Designing a minibinder for death-associated inhibitor of apoptosis 1-like

The site poses a problem of mixed chemistry: aromatic and aliphatic side chains lie among acidic and basic ones, so a binder must cover nonpolar surface while accommodating nearby charges. The target is death-associated inhibitor of apoptosis 1-like from Anneissia japonica, possibly a single domain of it. All structures and binding effects here are inferred by computation, not measured.

Target sequence: MQKEIMQRTATFPKFEDEEDRVKTFRYWPHDRPDGRSMSEAGFFYGGFEDNARCFFCGRSLCQWEPDDLPLSEHAEHGSSCLWLRRKTKETLISKIYFASEFGFDSDVIAKVVSDHLEKKGQVFSLTNE

Starting binder, a helical protein of 69 residues: MSKIIRLIIEFIKSILSGDQEGGAKLLFEILDNFTESNREKFKEKMKKFDPNNSEEIREFLEEIEEMLN

Backbone model:
């Protein structure tokens, strides 16, 4: 039996609060992605080049480009991060709520969610975790 | 023209044509391109215009472009 081994505690607990992560981007060298969007994706800035690290899994990403979507980049390179898995689920739920509030039928939303999860292949699973 | 503006134009078209599945897919893609704060701003701006009014659509798209820049 093979269960993914997922880290259950933050590598950098002092950056668990998003606002504390935002403060680290004061001297971030890019206008985009901005410090807020980076922080929402779990990243903080240690002050070296454009390296950003996830507070939870500790993964470092660099060579950021203006159109990069930080949460998507984190997901593409850090699929074993438990915090990222939870964040991705929360984001999906928020999108579902937004679409429902906008007036889309629940059956339509469910279809779109199903297609979206199939295409990404890395979005949260509702199977036994 | 930015990718997000193109997506929004296609979204408005899908709403006007009644394509619910296409519209919902486009909305999900639009939201993926926004931070949470920009999503809230987008939501508020969506409430302010009539999608059947081309002048209001133009003004809305200009506001979104300004928001992104």
């Amino acid at each position: 039996m093979q269960k993914e081994i997922m880290q259950r505690t933050a590598t950098f607990p002092k950056f668990e609060d998003e606002e504390d992560r935002v403060k680290t981007f004061r001297y971030w060298p890019h206008d985009r992605p901005d410090g807020r969007s980076m922080s929402e994706a779990g990243f903080f800035y240690g002050g070296f080049e454009d390296n950003a690290r996830c507070f939870f899994c500790g993964r470092s990403l660099c060579q950021w480009e203006p159109d990069d979507l930080p949460l998507s980049e984190h997901a593409e390179h850090g699929s074993s991060c438990l915090w990222l898995r939870r964040k991705t689920k929360e984001t999906l739920i928020s999108k579902i709520y937004f679409a429902s509030e906008f007036g889309f039928d629940s059956d339509v939303i469910a279809k779109v969610v199903s297609d979206h999860l199939e295409k990404k292949g890395q979005v949260f699973s509702l199977t036994n975790e | 023209m930015s990718k997000i503006i193109r997506l929004i134009i296609e979204f408005i078209k899908s709403i006007l044509s009644g394509d619910q599945e296409g519209g919902a897919k486009l909305l999900f893609e639009i939201l993926d391109n926004f931070t949470e704060s920009n999503r809230e701003k987008f939501k508020e701006k969506m409430k302010k215009f009539d999608p059947n009014n081309s002048e209001e659509i133009r003004e809305f798209l200009e506001e979104i472009e300004e928001m992104l820049n």

Each candidate is made from, and compared with, the current lead, initially this starting binder. Residues belong to the binder unless marked as the target's.

1. Problem: What do E21->V and N33->R, both in helix 2, do to predicted binding? Solution: It improves, and this candidate becomes the current lead. V21 still lies against target K111 but removes a negative charge near target D115. Where N33 only grazed target L69, R33 rests on it and hydrogen-bonds to the backbone of target D67. Either change could outweigh I15's lost contact with target F102.

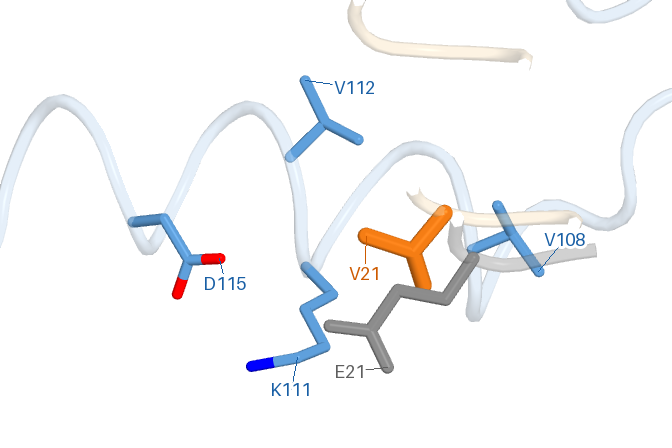
E21->V beside target V108, K111, V112 and D115, with the old side chain gray, the new one orange and target residues blue. Each close-up shows one of several predicted models, with close polar atoms joined by dashes; some don't hold up in repeat predictions, and the text doesn't count them.

2. Problem: How does the design fare with L31->R in helix 2 and T35->I in the following loop? Solution: It ranks far lower, and no reliable bound arrangement emerges. In the current lead, L31 lies against target K95 and F98, and T35 against target R36. Burying a charge in leucine's place is a plausible cause, though the loop substitution may contribute.

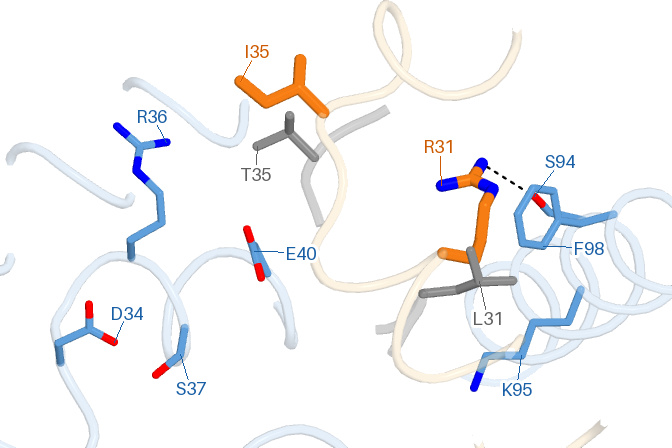
L31->R and T35->I, with target R36, S37, K95 and F98.

3. Problem: What follows from L27->F and R33->Y in helix 2, with R39->L in helix 3? Solution: Predicted binding is essentially unchanged, so the current lead stays. F27 keeps leucine's contacts with target F98, A99 and F104 and adds target F102, while L39 settles onto target F98. However, Y33 lacks the hydrogen bond to target D67, and K25 loses its salt bridge to target D115. Nonpolar gains may offset polar losses.

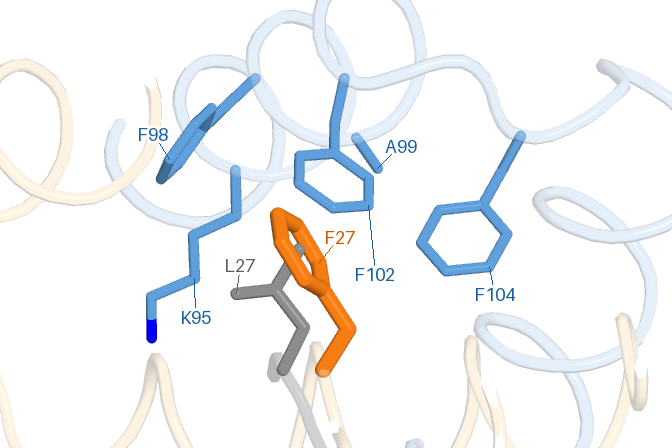
L27->F among target F98, A99, F102 and F104.

4. Problem: Where do A24->W and F28->E in helix 2, plus E36->H in helix 3, place the candidate? Solution: It ranks far lower, with no dependable model of the complex. In the current lead, A24 meets target F104, F28 nestles among target K95, I96, V112 and V113, and E36 makes a backbone hydrogen bond with target E40. Glutamate probably suits F28's greasy surroundings poorly, and tryptophan may crowd position 24, but neither is tested alone.

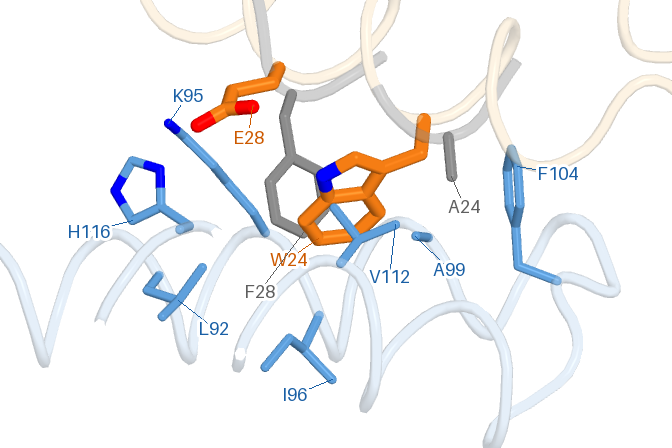
A24->W and F28->E, with target K95, I96, F104 and V112.

5. Problem: Does computed binding move with F34->W in the loop and F42->I and K43->R in helix 3? Solution: It goes down. I42 loses the contact that F42 makes with target F98. R43 still touches that ring but gives up the salt bridge to target E101, which K47 picks up. Position 34 has no lasting target contact either way, so the helix 3 substitutions are the likelier cause.

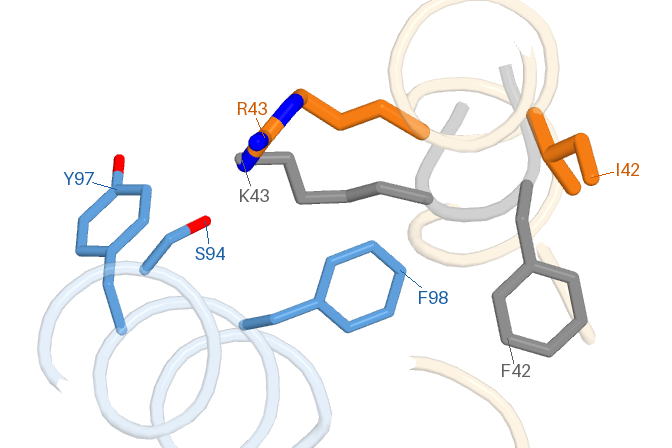
K43->R and F42->I near target S94, Y97 and F98, with the old binder laid onto the new pose.

6. Problem: What is the effect of Q20->K and A24->V in helix 2? Solution: The candidate is predicted to bind more tightly and becomes the current lead. Alanine reaches only target F104, whereas valine also reaches target I109 and V112, suggesting that it fills spare nonpolar space. K20 touches target V108 as glutamine did. Elsewhere, I15 regains target F102 and K25 loses its salt bridge to target D115. The credit belongs to the pair.

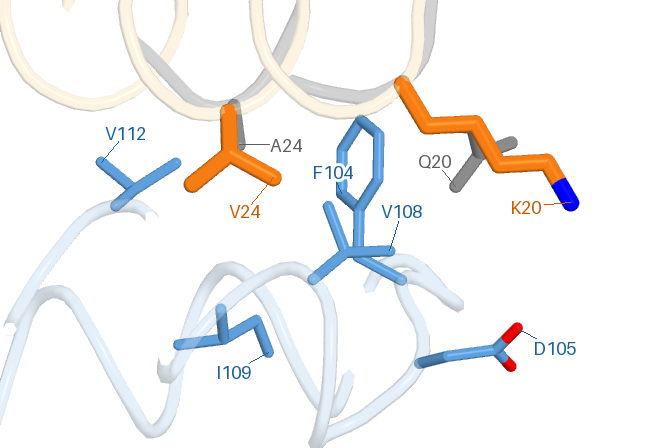
A24->V and Q20->K, with target F104, V108, I109 and V112.

7. Problem: How do F11->Y in helix 1 and F28->Y in helix 2 affect the design? Solution: Together they are predicted to be harmful. F11 lies against target F102 and F104, but Y11 only brushes the latter. Y28 keeps target K95 and V112 and gains target A99, yet loses target I96 and V113. The added hydroxyls may be awkward to bury on this nonpolar surface.

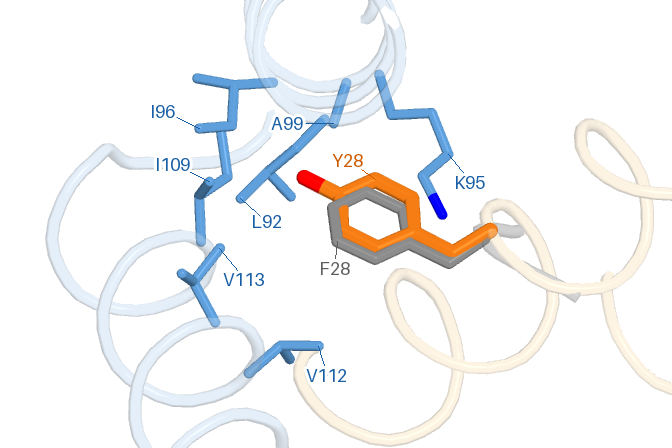
F28->Y among target K95, I96, A99, V112 and V113.

8. Problem: What happens with K20->L and R33->K, at opposite ends of helix 2? Solution: Computed binding goes down sharply. L20 retains the contact with target V108. K33 scarcely reaches target L69, on which arginine rests, and T35 parts from target S37. Arginine's broader tip may matter, but these modest shifts do not explain so large a drop.

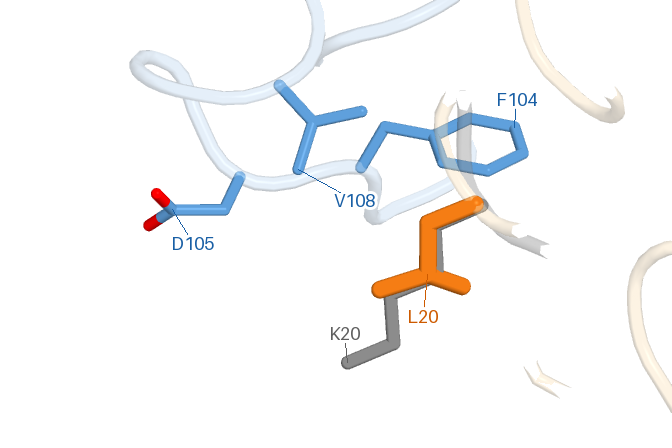
K20->L beside target F104, D105 and V108.

9. Problem: How does a candidate with L27->I and L31->V in helix 2 and M46->F in helix 3 compare? Solution: It ranks much lower. I27 trades target F104 for target F102, while V31 and F46 keep their predecessors' partners. T35 loses target R36 and S37, and I15 loses target F102, although helix 3 gains some contact. Isoleucine and valine branch close to the backbone, which at these positions may alter how helix 2 sits.

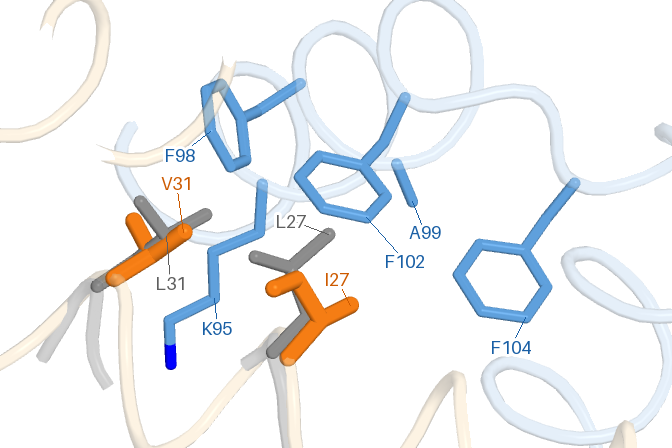
L27->I and L31->V, with target K95, F98, F102 and F104.

10. Problem: What comes of T35->N in the loop and E66->V in helix 4? Solution: The pair is predicted to be harmless but brings no clear gain, and is not kept. Threonine sits against target R36 and S37, whereas asparagine lightly brushes these and target D34 and E40. Position 66 makes no steady contact in either form. This polar edge seems to tolerate another small polar residue.

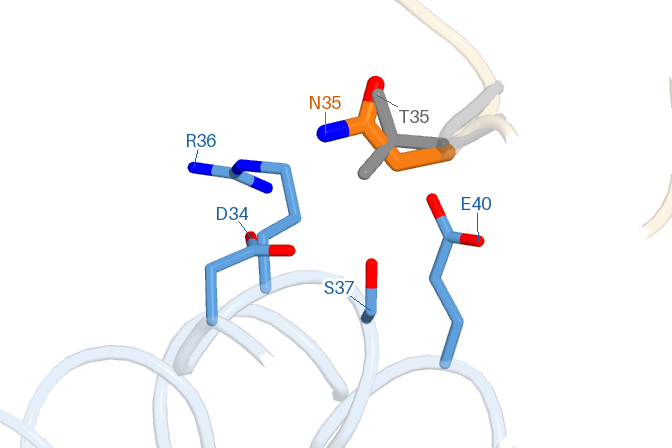
T35->N near target D34, R36, S37 and E40.

11. Problem: What do S37->E, R39->Q and K45->L, all in helix 3, do? Solution: They are predicted to be helpful, and all pass into the current lead. Positions 37 and 45 have no lasting target contact before or after. R39 skims target F98, and Q39 skims target S94 and F98. The contacts do not explain the gain; an effect on the binder's own helix is possible.

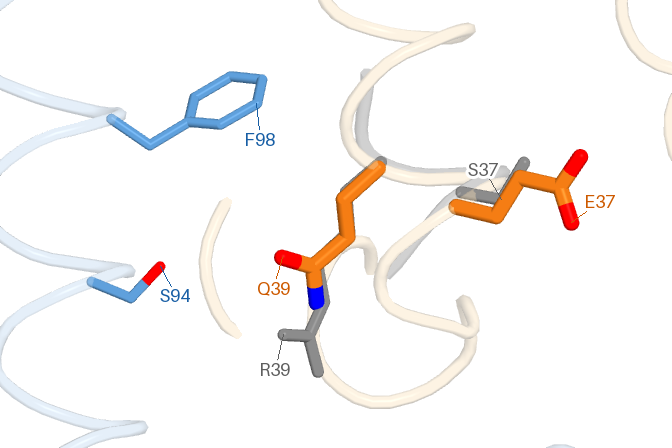
R39->Q and S37->E, with target S94 and F98.

12. Problem: How does predicted binding respond to K20->S and F28->L in helix 2, with T35->Q in the loop? Solution: It is greatly reduced. L28 keeps target K95 but loses target I96, V112 and V113, suggesting that leucine cannot fill the ring's space. S20 still meets target V108. Q35 gives up target S37 and gains a hydrogen bond to target D34, while E36 loses its backbone hydrogen bond with target E40, so the loop may share the blame.

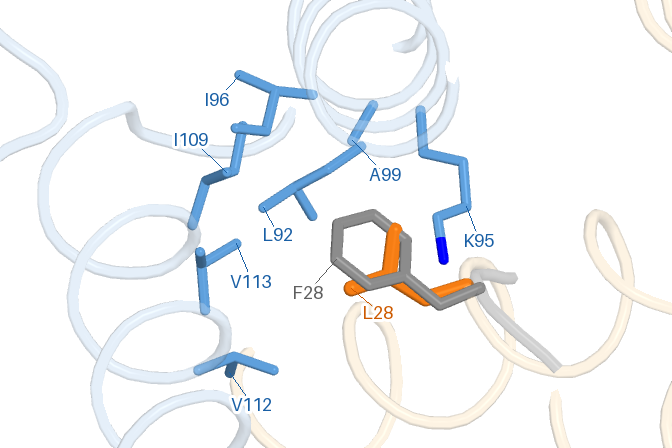
F28->L among target K95, I96, V112 and V113.

13. Problem: What results from R33->V in helix 2 and E36->H in helix 3? Solution: The candidate is predicted to bind more weakly. The short valine hardly reaches arginine's partner, target L69. H36 keeps the backbone hydrogen bond with target E40 and removes a negative charge near target E18 and E40, but forfeits the salt bridge to target K87. The lost contacts appear to outweigh any relief from repulsion.

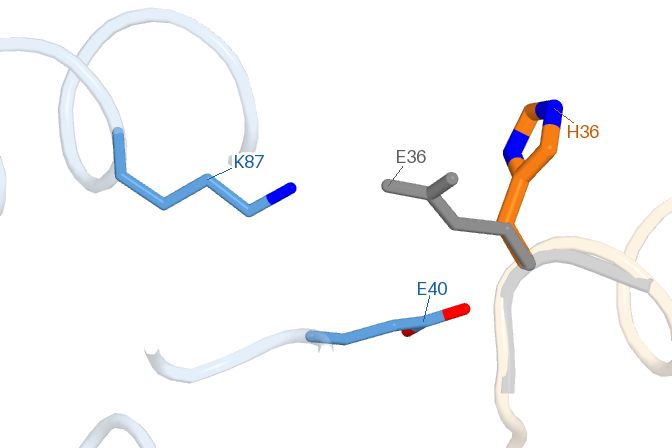
E36->H beside target E40 and K87.

14. Problem: What if E36->H is paired with R33->L instead? Solution: Computed binding goes down steeply relative to the current lead. L33 rests on target L69 as arginine does, yet H36 now has no stable target contact and F42 loses target F98. Only position 33 differs from the previous candidate, so it may influence how helix 3 sits. Touching target L69 is apparently not enough.

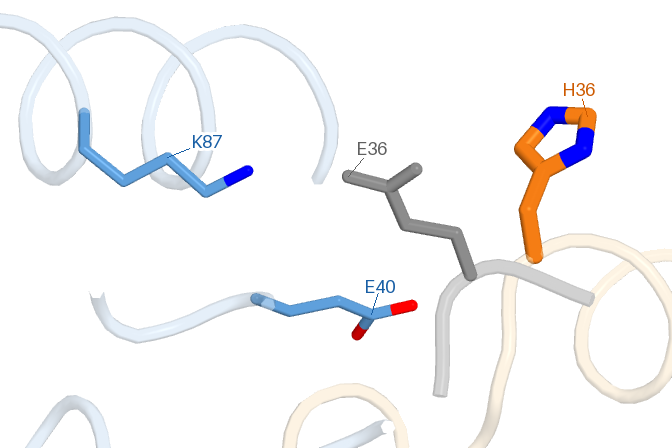
E36->H in this candidate, with target E40 and K87.

15. Problem: Where does the design stand with K20->W and V24->S in helix 2 and F42->E in helix 3? Solution: It ranks far lower and cannot be placed on the target with confidence. In the current lead, K20 touches target V108, V24 covers target F104, I109 and V112, and F42 meets target F98. Polar replacements at 24 and 42 probably undermine this packing, though the bulky tryptophan may also interfere.

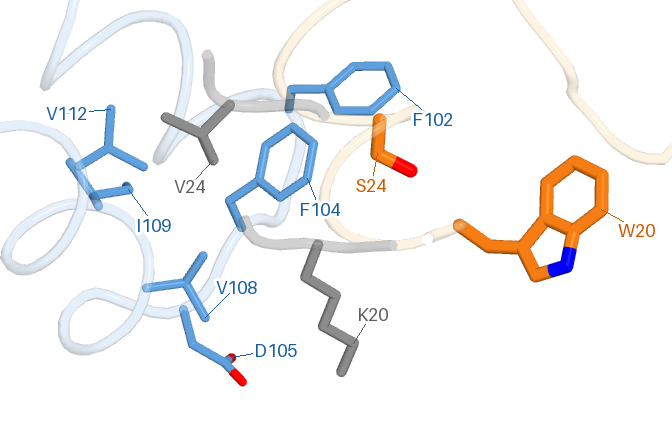
V24->S and K20->W near target F104, V108, I109 and V112, with the candidate laid onto the earlier design's pose.

16. Problem: What is expected from E40->Q and E44->R in the binder's helix 3? Solution: Predicted binding stays about the same, and the current lead is retained. Neither position engages the target steadily, before or after, which probably explains why a sizeable shift in charge matters so little.

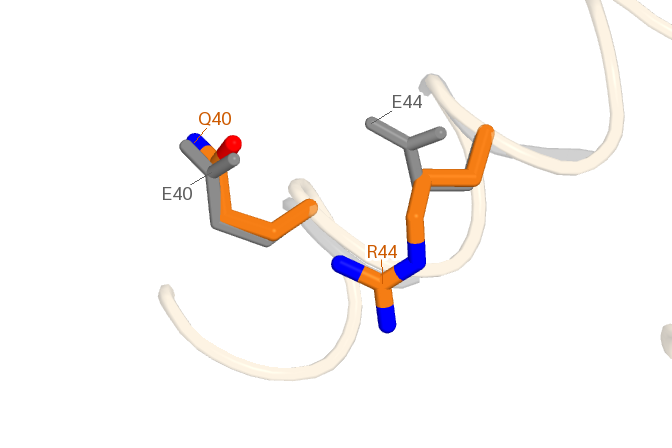
E40->Q and E44->R, with no target residue close enough to draw.

17. Problem: How do L31->M in helix 2 and F42->W in helix 3 fare? Solution: Predicted binding is reduced. M31 still meets target K95 and F98, and W42 still meets target F98, but F28 loses target I96. The longer chain or larger ring may nudge helix 2 out of its fit, although the contacts offer only this clue.

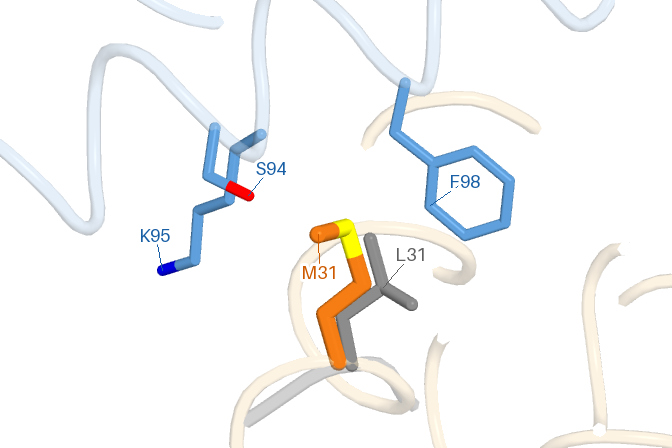
L31->M beside target S94, K95 and F98.

The best design overall is candidate 11, which carries Q20->K, E21->V, A24->V, N33->R, S37->E, R39->Q and K45->L. It ranks far higher than the start, and its interface is predicted with confidence.

Final sequence: MSKIIRLIIEFIKSILSGDKVGGVKLLFEILDRFTEENQEKFKELMKKFDPNNSEEIREFLEEIEEMLN

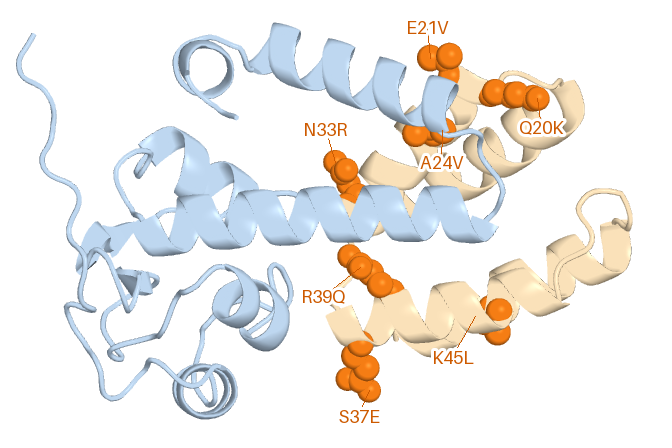
The final complex, with the target pale blue, the binder pale orange and side chains that differ from the start as orange spheres.

The predictions favor a closely fitted nonpolar face on helix 2, though grouped substitutions leave individual preferences tentative. That face has a compact valine at 24 against target F104, I109 and V112, phenylalanine at 28 reaching target I96 and V113, and leucines at 27 and 31 beside target F98. Phenylalanine also appears tolerable at 27. F11, I15, F42 and M46 complete the cover over the target's aromatic cluster of F98, F102 and F104.

At the rim, the predictions favor lysine at 20, an uncharged residue at 21, arginine at 33 and a small polar residue at 35. The best design also has salt bridges from D32, E36 and K43 to target K95, K87 and E101, respectively. The predictions argue against charges or hydroxyls in the nonpolar face, a smaller residue at 28, branching near the backbone at 27 and 31, and replacing F42 or E36.